Interviewer: The binder covers a strand of the target and the helical surface beside it. That target is an HTH iclR-type domain-containing protein from Halobacteria, possibly just one domain of it.

Its sequence is: MSETARQLSPCTRAQRDDELGCNPGQIIELLSDDDARAVFLSADEPTTVRELAAEHDLPLSTAYRKVDRLHESGLLTNLNRQSGETPAIYVRSADHVSVTYDEPIRIECVRNGKTLYCEH

The starting design, a 77-residue minibinder, is: SVIFVDGLDIEIEFEDGELDITIRMRNSRRKVQRRVSRILRELLEELMKVEGVIVDLEWRFPPDRTEIIRLRVRRRN

Backbone model:
């Protein structure tokens, strides 16, 4: 796991899955997006994109886009990605996110008691 | 303070030259959530223009679906 010690890596282990990573700007943008934020908070138990769309009165395409971005940022985990089952099941994967607005901007993500750190 | 007006509780403390704002939202309406998000974004943008300070922003997501946002403004060393 050669990339686990990089200082410039995103602050989640999503960096290890090539397409997933903690992007400080993306995480802040998503948590400031009312729909994405509501989706993230309501996913405290395993759920699907269709269920999230219905719960939040979102067009299905919008719900897919929000969930995809949340998953890419490491804020949602796809529980059945390895099995290939449909529909995809998601759950919230971050308990705590901290941002220090300094030079550089520093972001801390806490997930399952584990702290990850990145700088921008 | 655990009493929420419209699912919103805001505590403001100023100690030792540090400003500490804690916002808790639980069962708040989407309009309340949207207004808080916008106010926080705008406040952060203005605070980042202030010389000599560091702004810390913390989001916590307890299992009871309470969203806790803490904003702290402190002097840069």

How do they meet?

Designer: The binder's fourth strand pairs with the target's strand from Asp95 to Tyr101, and its first helix lies alongside. These structures and all the outcomes are computed predictions, not measurements.

Interviewer: The first step is Ile54Arg, on that binder strand, where isoleucine rests against target Asp102. Is it a predicted downgrade?

Designer: Yes, a downgrade, so isoleucine stays. The arginine lies against target Thr100 and near target Arg106, whose like charge probably repels it.

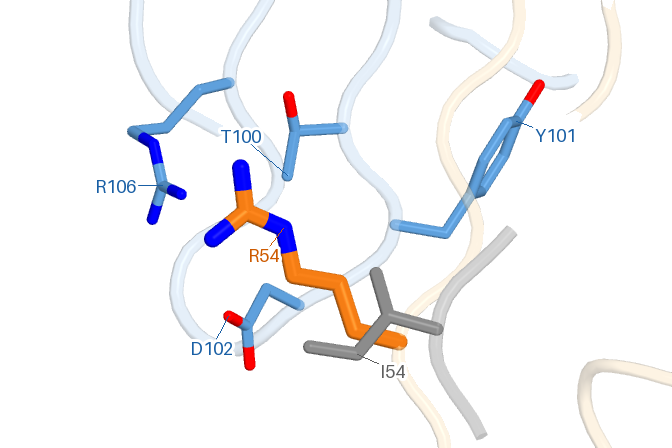
Ile54Arg near target Thr100, Asp102 and Arg106, with the old side chain gray, the new one orange and target residues blue. Here and below, any dashes link polar atoms that lie close in one sampled model; only those that persist from model to model count as bonds in the text.

Interviewer: Binder Phe61, in a loop, contacts target Phe40, Leu41 and Asp95, and its backbone hydrogen-bonds to Asp95. Should Phe61His be avoided?

Designer: Yes, predicted binding drops. Of those contacts, histidine retains only Leu41. A smaller, more polar ring seems a poor match for this hydrophobic patch.

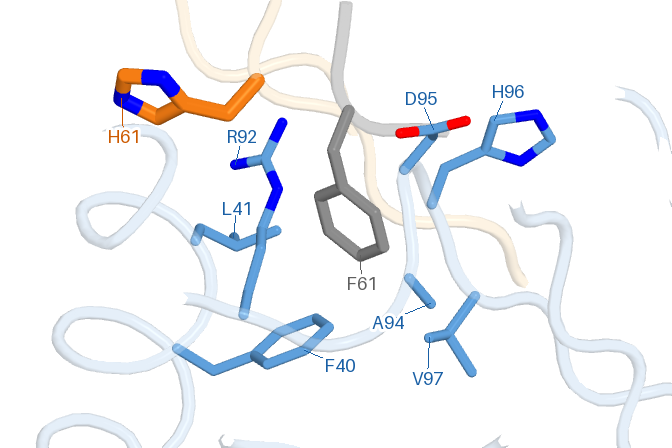
Phe61His with target Phe40, Leu41 and Asp95.

Interviewer: Would Met48Leu, at a helix position touching target Tyr101, tighten or loosen the grip?

Designer: Neither, the predictions suggest, so methionine stays. Leucine touches the same ring, which apparently suits either hydrophobic side chain.

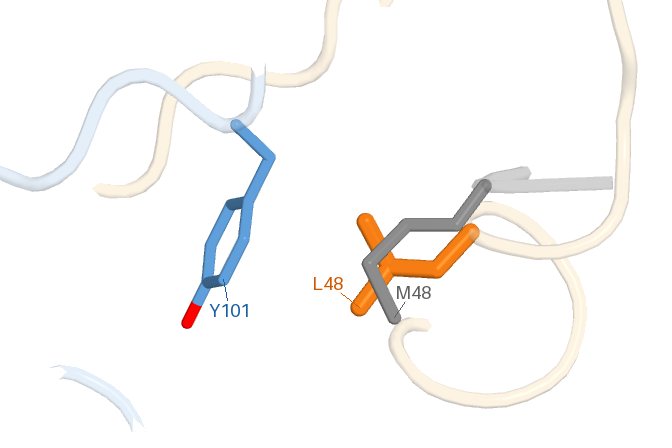
Met48Leu beside target Tyr101.

Interviewer: On the binder's strand, Glu58 leans on target His96. Does Glu58Asp give better affinity?

Designer: Yes, better predicted affinity, and it enters the working design. Aspartate keeps that contact and adds a hydrogen bond to His96. The shorter chain may hold its carboxylate at a more suitable distance.

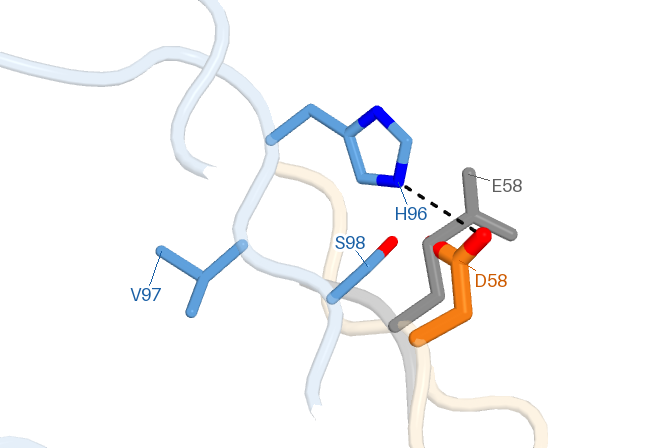
Glu58Asp with target His96 and Ser98.

Interviewer: Binder Gln33, in the helix, touches and hydrogen-bonds to target Arg37. Should we consider Gln33Val a downgrade?

Designer: No, a predicted upgrade, and it carries forward. Valine gives up the bond but stays against Arg37, perhaps fitting the nonpolar part of that side chain. Binder Asp58 also gains a hydrogen bond to target Ser98.

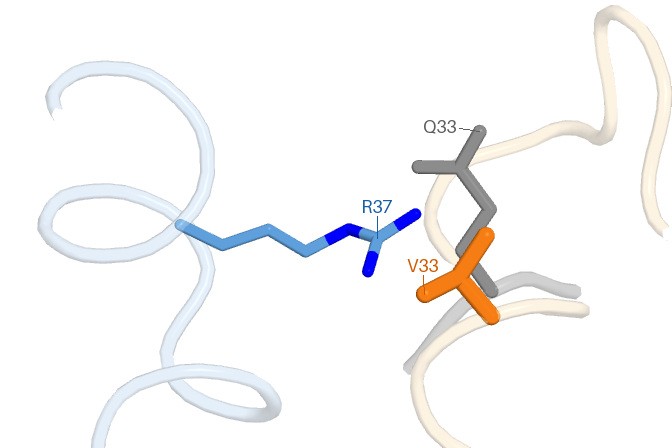
Gln33Val beside target Arg37.

Interviewer: The next step combines Arg60Tyr and Arg65Thr. Binder Arg60 lies against target His96, while Arg65, in a loop, has no lasting contact in the working design. Should the pair be avoided?

Designer: No, it boosts predicted binding, and both are kept. Tyrosine also meets His96, and threonine makes no consistent contact. An aromatic ring may suit the histidine better, but neither substitution can be credited alone.

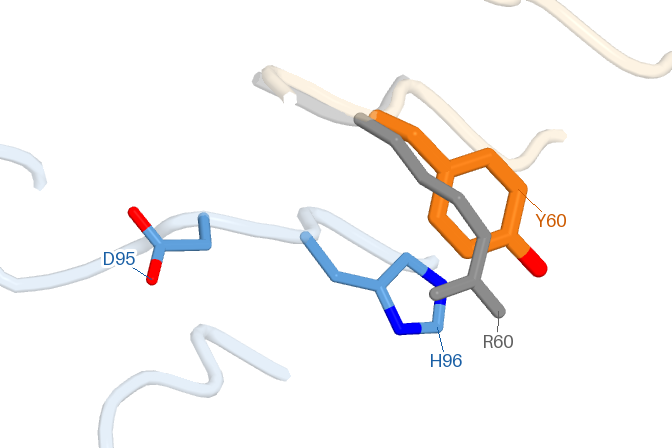
Arg60Tyr with target Asp95 and His96.

Interviewer: Glu67, on the binder's fifth strand, forms a salt bridge with target Arg37. Would Glu67Ile tighten or loosen the grip?

Designer: Loosen it greatly, by prediction, so glutamate stays. Isoleucine touches Arg37 but cannot balance its charge, which probably explains the loss.

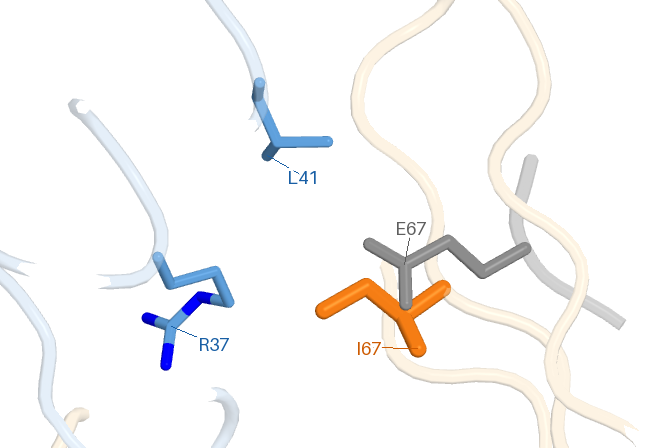
Glu67Ile with target Arg37 and Leu41.

Interviewer: In the binder's helix, Arg41 contacts target Ile28 and Leu44 contacts target Tyr101. Do Arg41Lys and Leu44Pro together improve affinity?

Designer: No, predicted affinity is about equal, and neither is adopted. Lysine touches target Gly25 and Ile28 and forms a salt bridge with target Glu29, while proline still meets Tyr101. Proline usually strains a helix, so a gain and a cost could be cancelling.

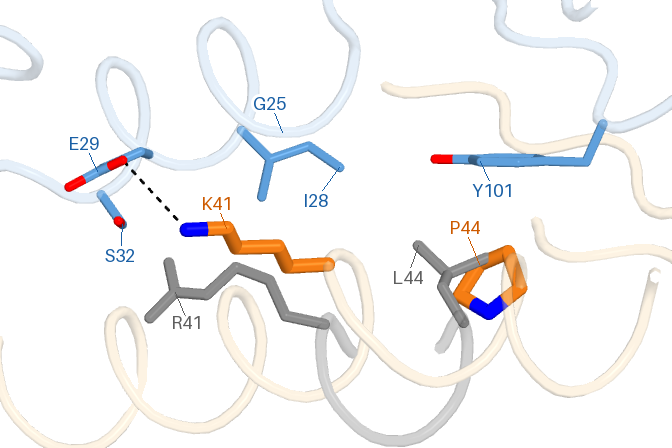
Arg41Lys and Leu44Pro with target Gly25, Ile28, Glu29 and Tyr101.

Interviewer: Binder Leu44 therefore still sits against target Tyr101. Is Leu44Tyr a downgrade?

Designer: Yes, a large predicted downgrade. The new ring contacts target Ile28 instead. Binder Val55 also loses its packing with target Tyr101, and binder Leu57 with target Val99, suggesting that the extra bulk disturbs the paired strands.

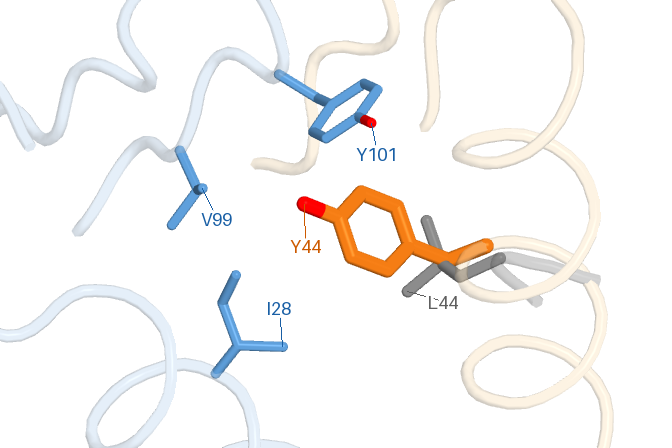
Leu44Tyr with target Ile28, Val99 and Tyr101, the old binder overlaid on the new pose.

Interviewer: Should we avoid Arg30Lys, where the binder's helix touches target Asp34?

Designer: Not necessarily; it's predicted to be neutral, and arginine stays. Lysine makes the same contact, as one might expect from another long, positive side chain.

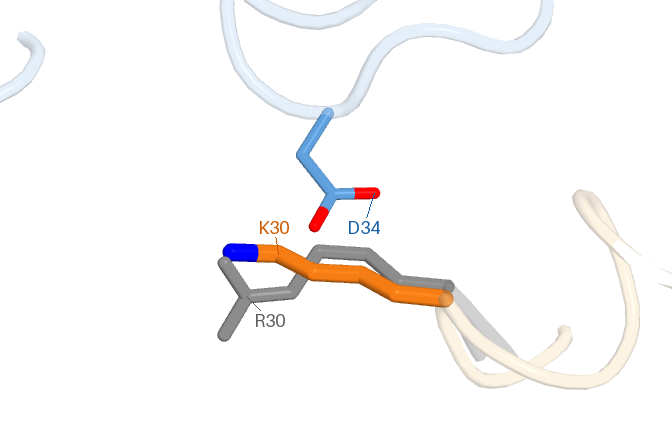
Arg30Lys beside target Asp34.

Interviewer: Binder Val55 rests on target Tyr101, and their backbones are hydrogen-bonded. Would Val55Ile tighten or loosen the grip?

Designer: Likely neither, in the prediction, so valine remains. Isoleucine preserves both interactions. Both residues are branched and suit strands, and the extra carbon seems to add little.

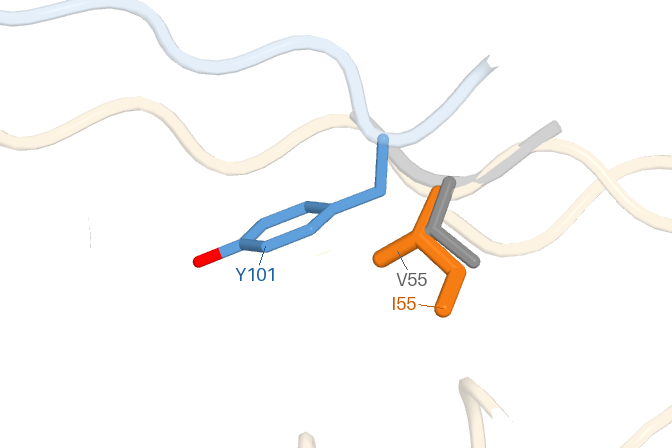
Val55Ile beside target Tyr101.

Interviewer: Now take Leu44Ile with Arg76Ser. The leucine contacts target Tyr101, and the arginine, in a loop near the binder's end, forms a salt bridge with target Asp102. Is affinity better?

Designer: No, about equal as computed, so both are set aside. Isoleucine keeps the Tyr101 contact, while serine has no lasting partner. The salt bridge looks dispensable, unless isoleucine compensates for it.

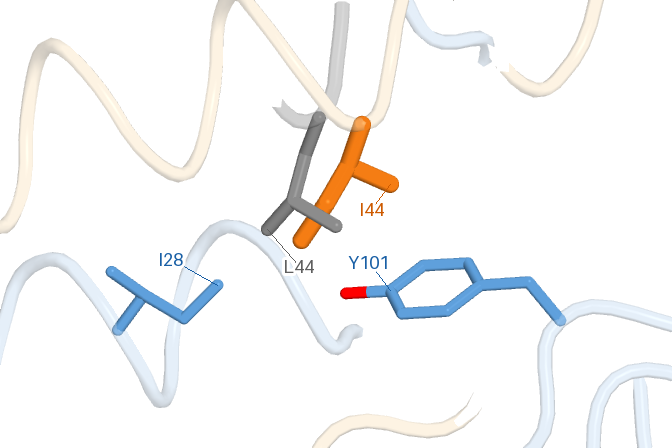
Leu44Ile with target Ile28 and Tyr101.

Interviewer: Binder Arg30 touches target Asp34, and binder Arg41 touches target Ile28. Is Arg30Val with Arg41Met a downgrade?

Designer: No, essentially a lateral move in the prediction, and the arginines stay. Valine and methionine keep the respective contacts, suggesting that these positions contribute more through packing than charge.

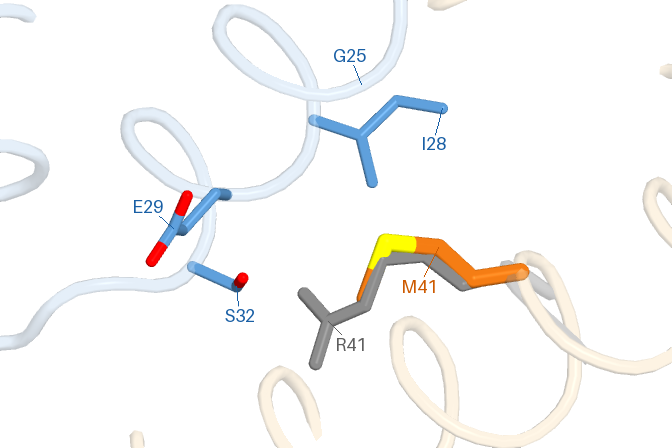
Arg41Met with target Gly25, Ile28, Glu29 and Ser32.

Interviewer: On the binder's strand, Leu57 nestles among target Ile28, Val99 and Tyr101, with a backbone hydrogen bond to Val99. Should Leu57Glu be avoided?

Designer: Yes, modelled binding drops. Glutamate keeps the backbone bond and hydrogen-bonds to Tyr101, but the packing disappears and the binder's helix changes partners. A charge is probably costly in such hydrophobic surroundings.

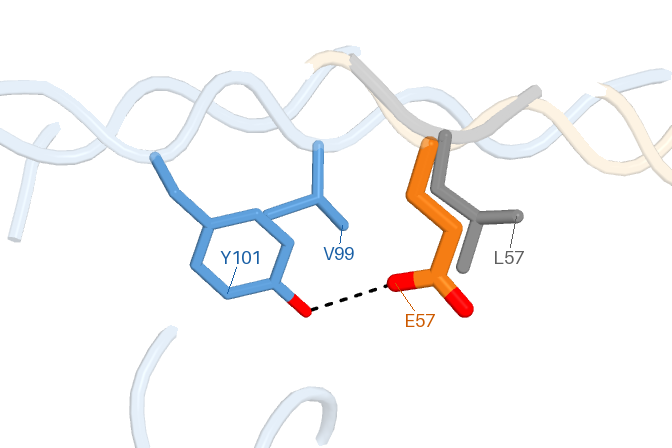
Leu57Glu with target Val99 and Tyr101, the old binder overlaid on the new pose.

Interviewer: Binder Asp56 hydrogen-bonds to target Thr100, and binder Asp58 to target His96 and Ser98. Would Asp56Ala with Asp58Glu tighten or loosen the grip?

Designer: Loosen it, by prediction, so both aspartates remain. Alanine touches Thr100 and glutamate touches Ser98, but those hydrogen bonds are gone. This fits the earlier preference for aspartate at 58, though it leaves the share of position 56 unknown.

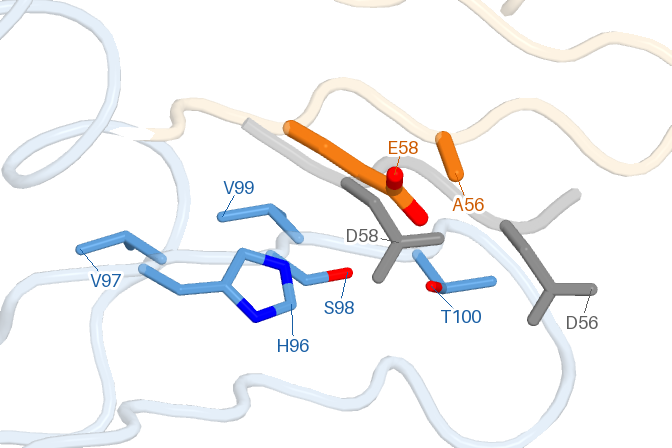
Asp56Ala and Asp58Glu with target His96, Ser98 and Thr100.

Interviewer: Binder Tyr60 lies against target His96. Does Tyr60Phe give better affinity?

Designer: No, about equal predicted affinity, and tyrosine stays. Phenylalanine makes the same contact, so the hydroxyl appears unnecessary.

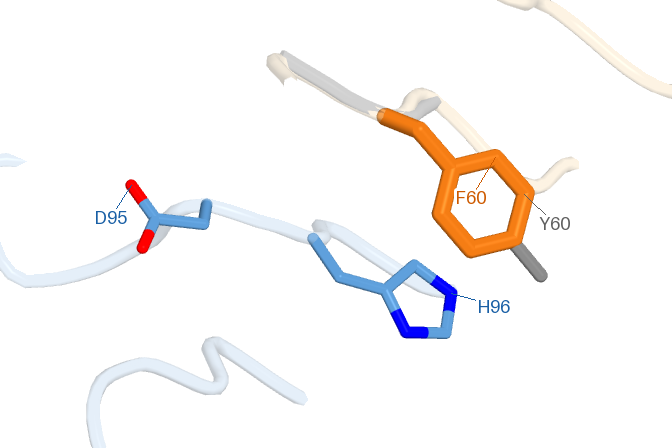
Tyr60Phe with target Asp95 and His96.

Interviewer: Back at binder Leu57, among target Ile28, Val99 and Tyr101, should Leu57Val be considered a downgrade?

Designer: Yes, a predicted downgrade. Valine retains the backbone bond and the Tyr101 contact but no longer packs against Ile28 or Val99. Given the glutamate result too, this site seems to need both hydrophobicity and reach.

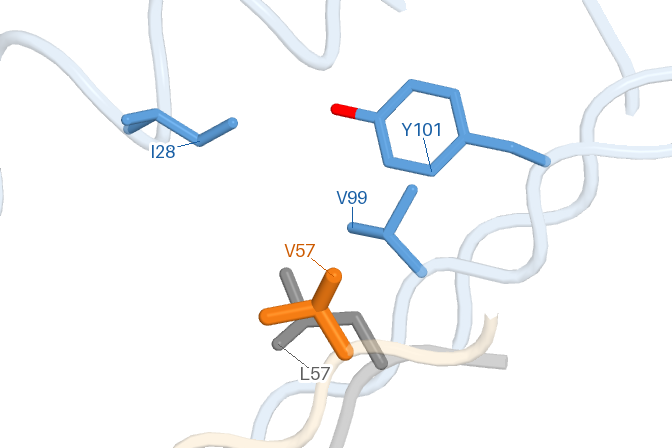
Leu57Val with target Ile28, Val99 and Tyr101.

Interviewer: Which design comes out best?

Designer: The one carrying Gln33Val, Glu58Asp, Arg60Tyr and Arg65Thr. It is predicted to bind far better than the start, with a confidently modelled interface.

Its sequence is: SVIFVDGLDIEIEFEDGELDITIRMRNSRRKVVRRVSRILRELLEELMKVEGVIVDLDWYFPPDTTEIIRLRVRRRN

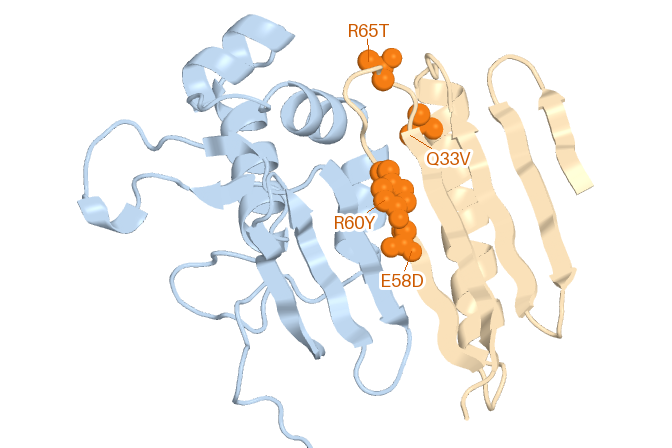
The whole final complex, with the target pale blue, the binder pale orange and the side chains that differ from the start as orange spheres.

Interviewer: What does this target want from a binder?

Designer: The predictions favor strand pairing, with binder Val55, Leu57, Trp59 and Phe61 bonded through the backbone to target Tyr101, Val99, Val97 and Asp95. Hydrophobic side chains support it: leucine at binder position 57, phenylalanine at 61, and moderately sized ones at 44, 48 and 55 around target Tyr101.

They also favor a short acid at binder position 58 for target His96 and Ser98, and glutamate at 67 with valine at 33 for target Arg37. An aromatic ring at 60 suits target His96, although its gain comes together with Thr65. Binder positions 30, 41 and 76 look more forgiving.

On the binder, they argue against arginine at 54, tyrosine at 44, a charged or shorter residue at 57, histidine at 61, losing the acid at 67, and replacing the aspartates at 56 and 58 together.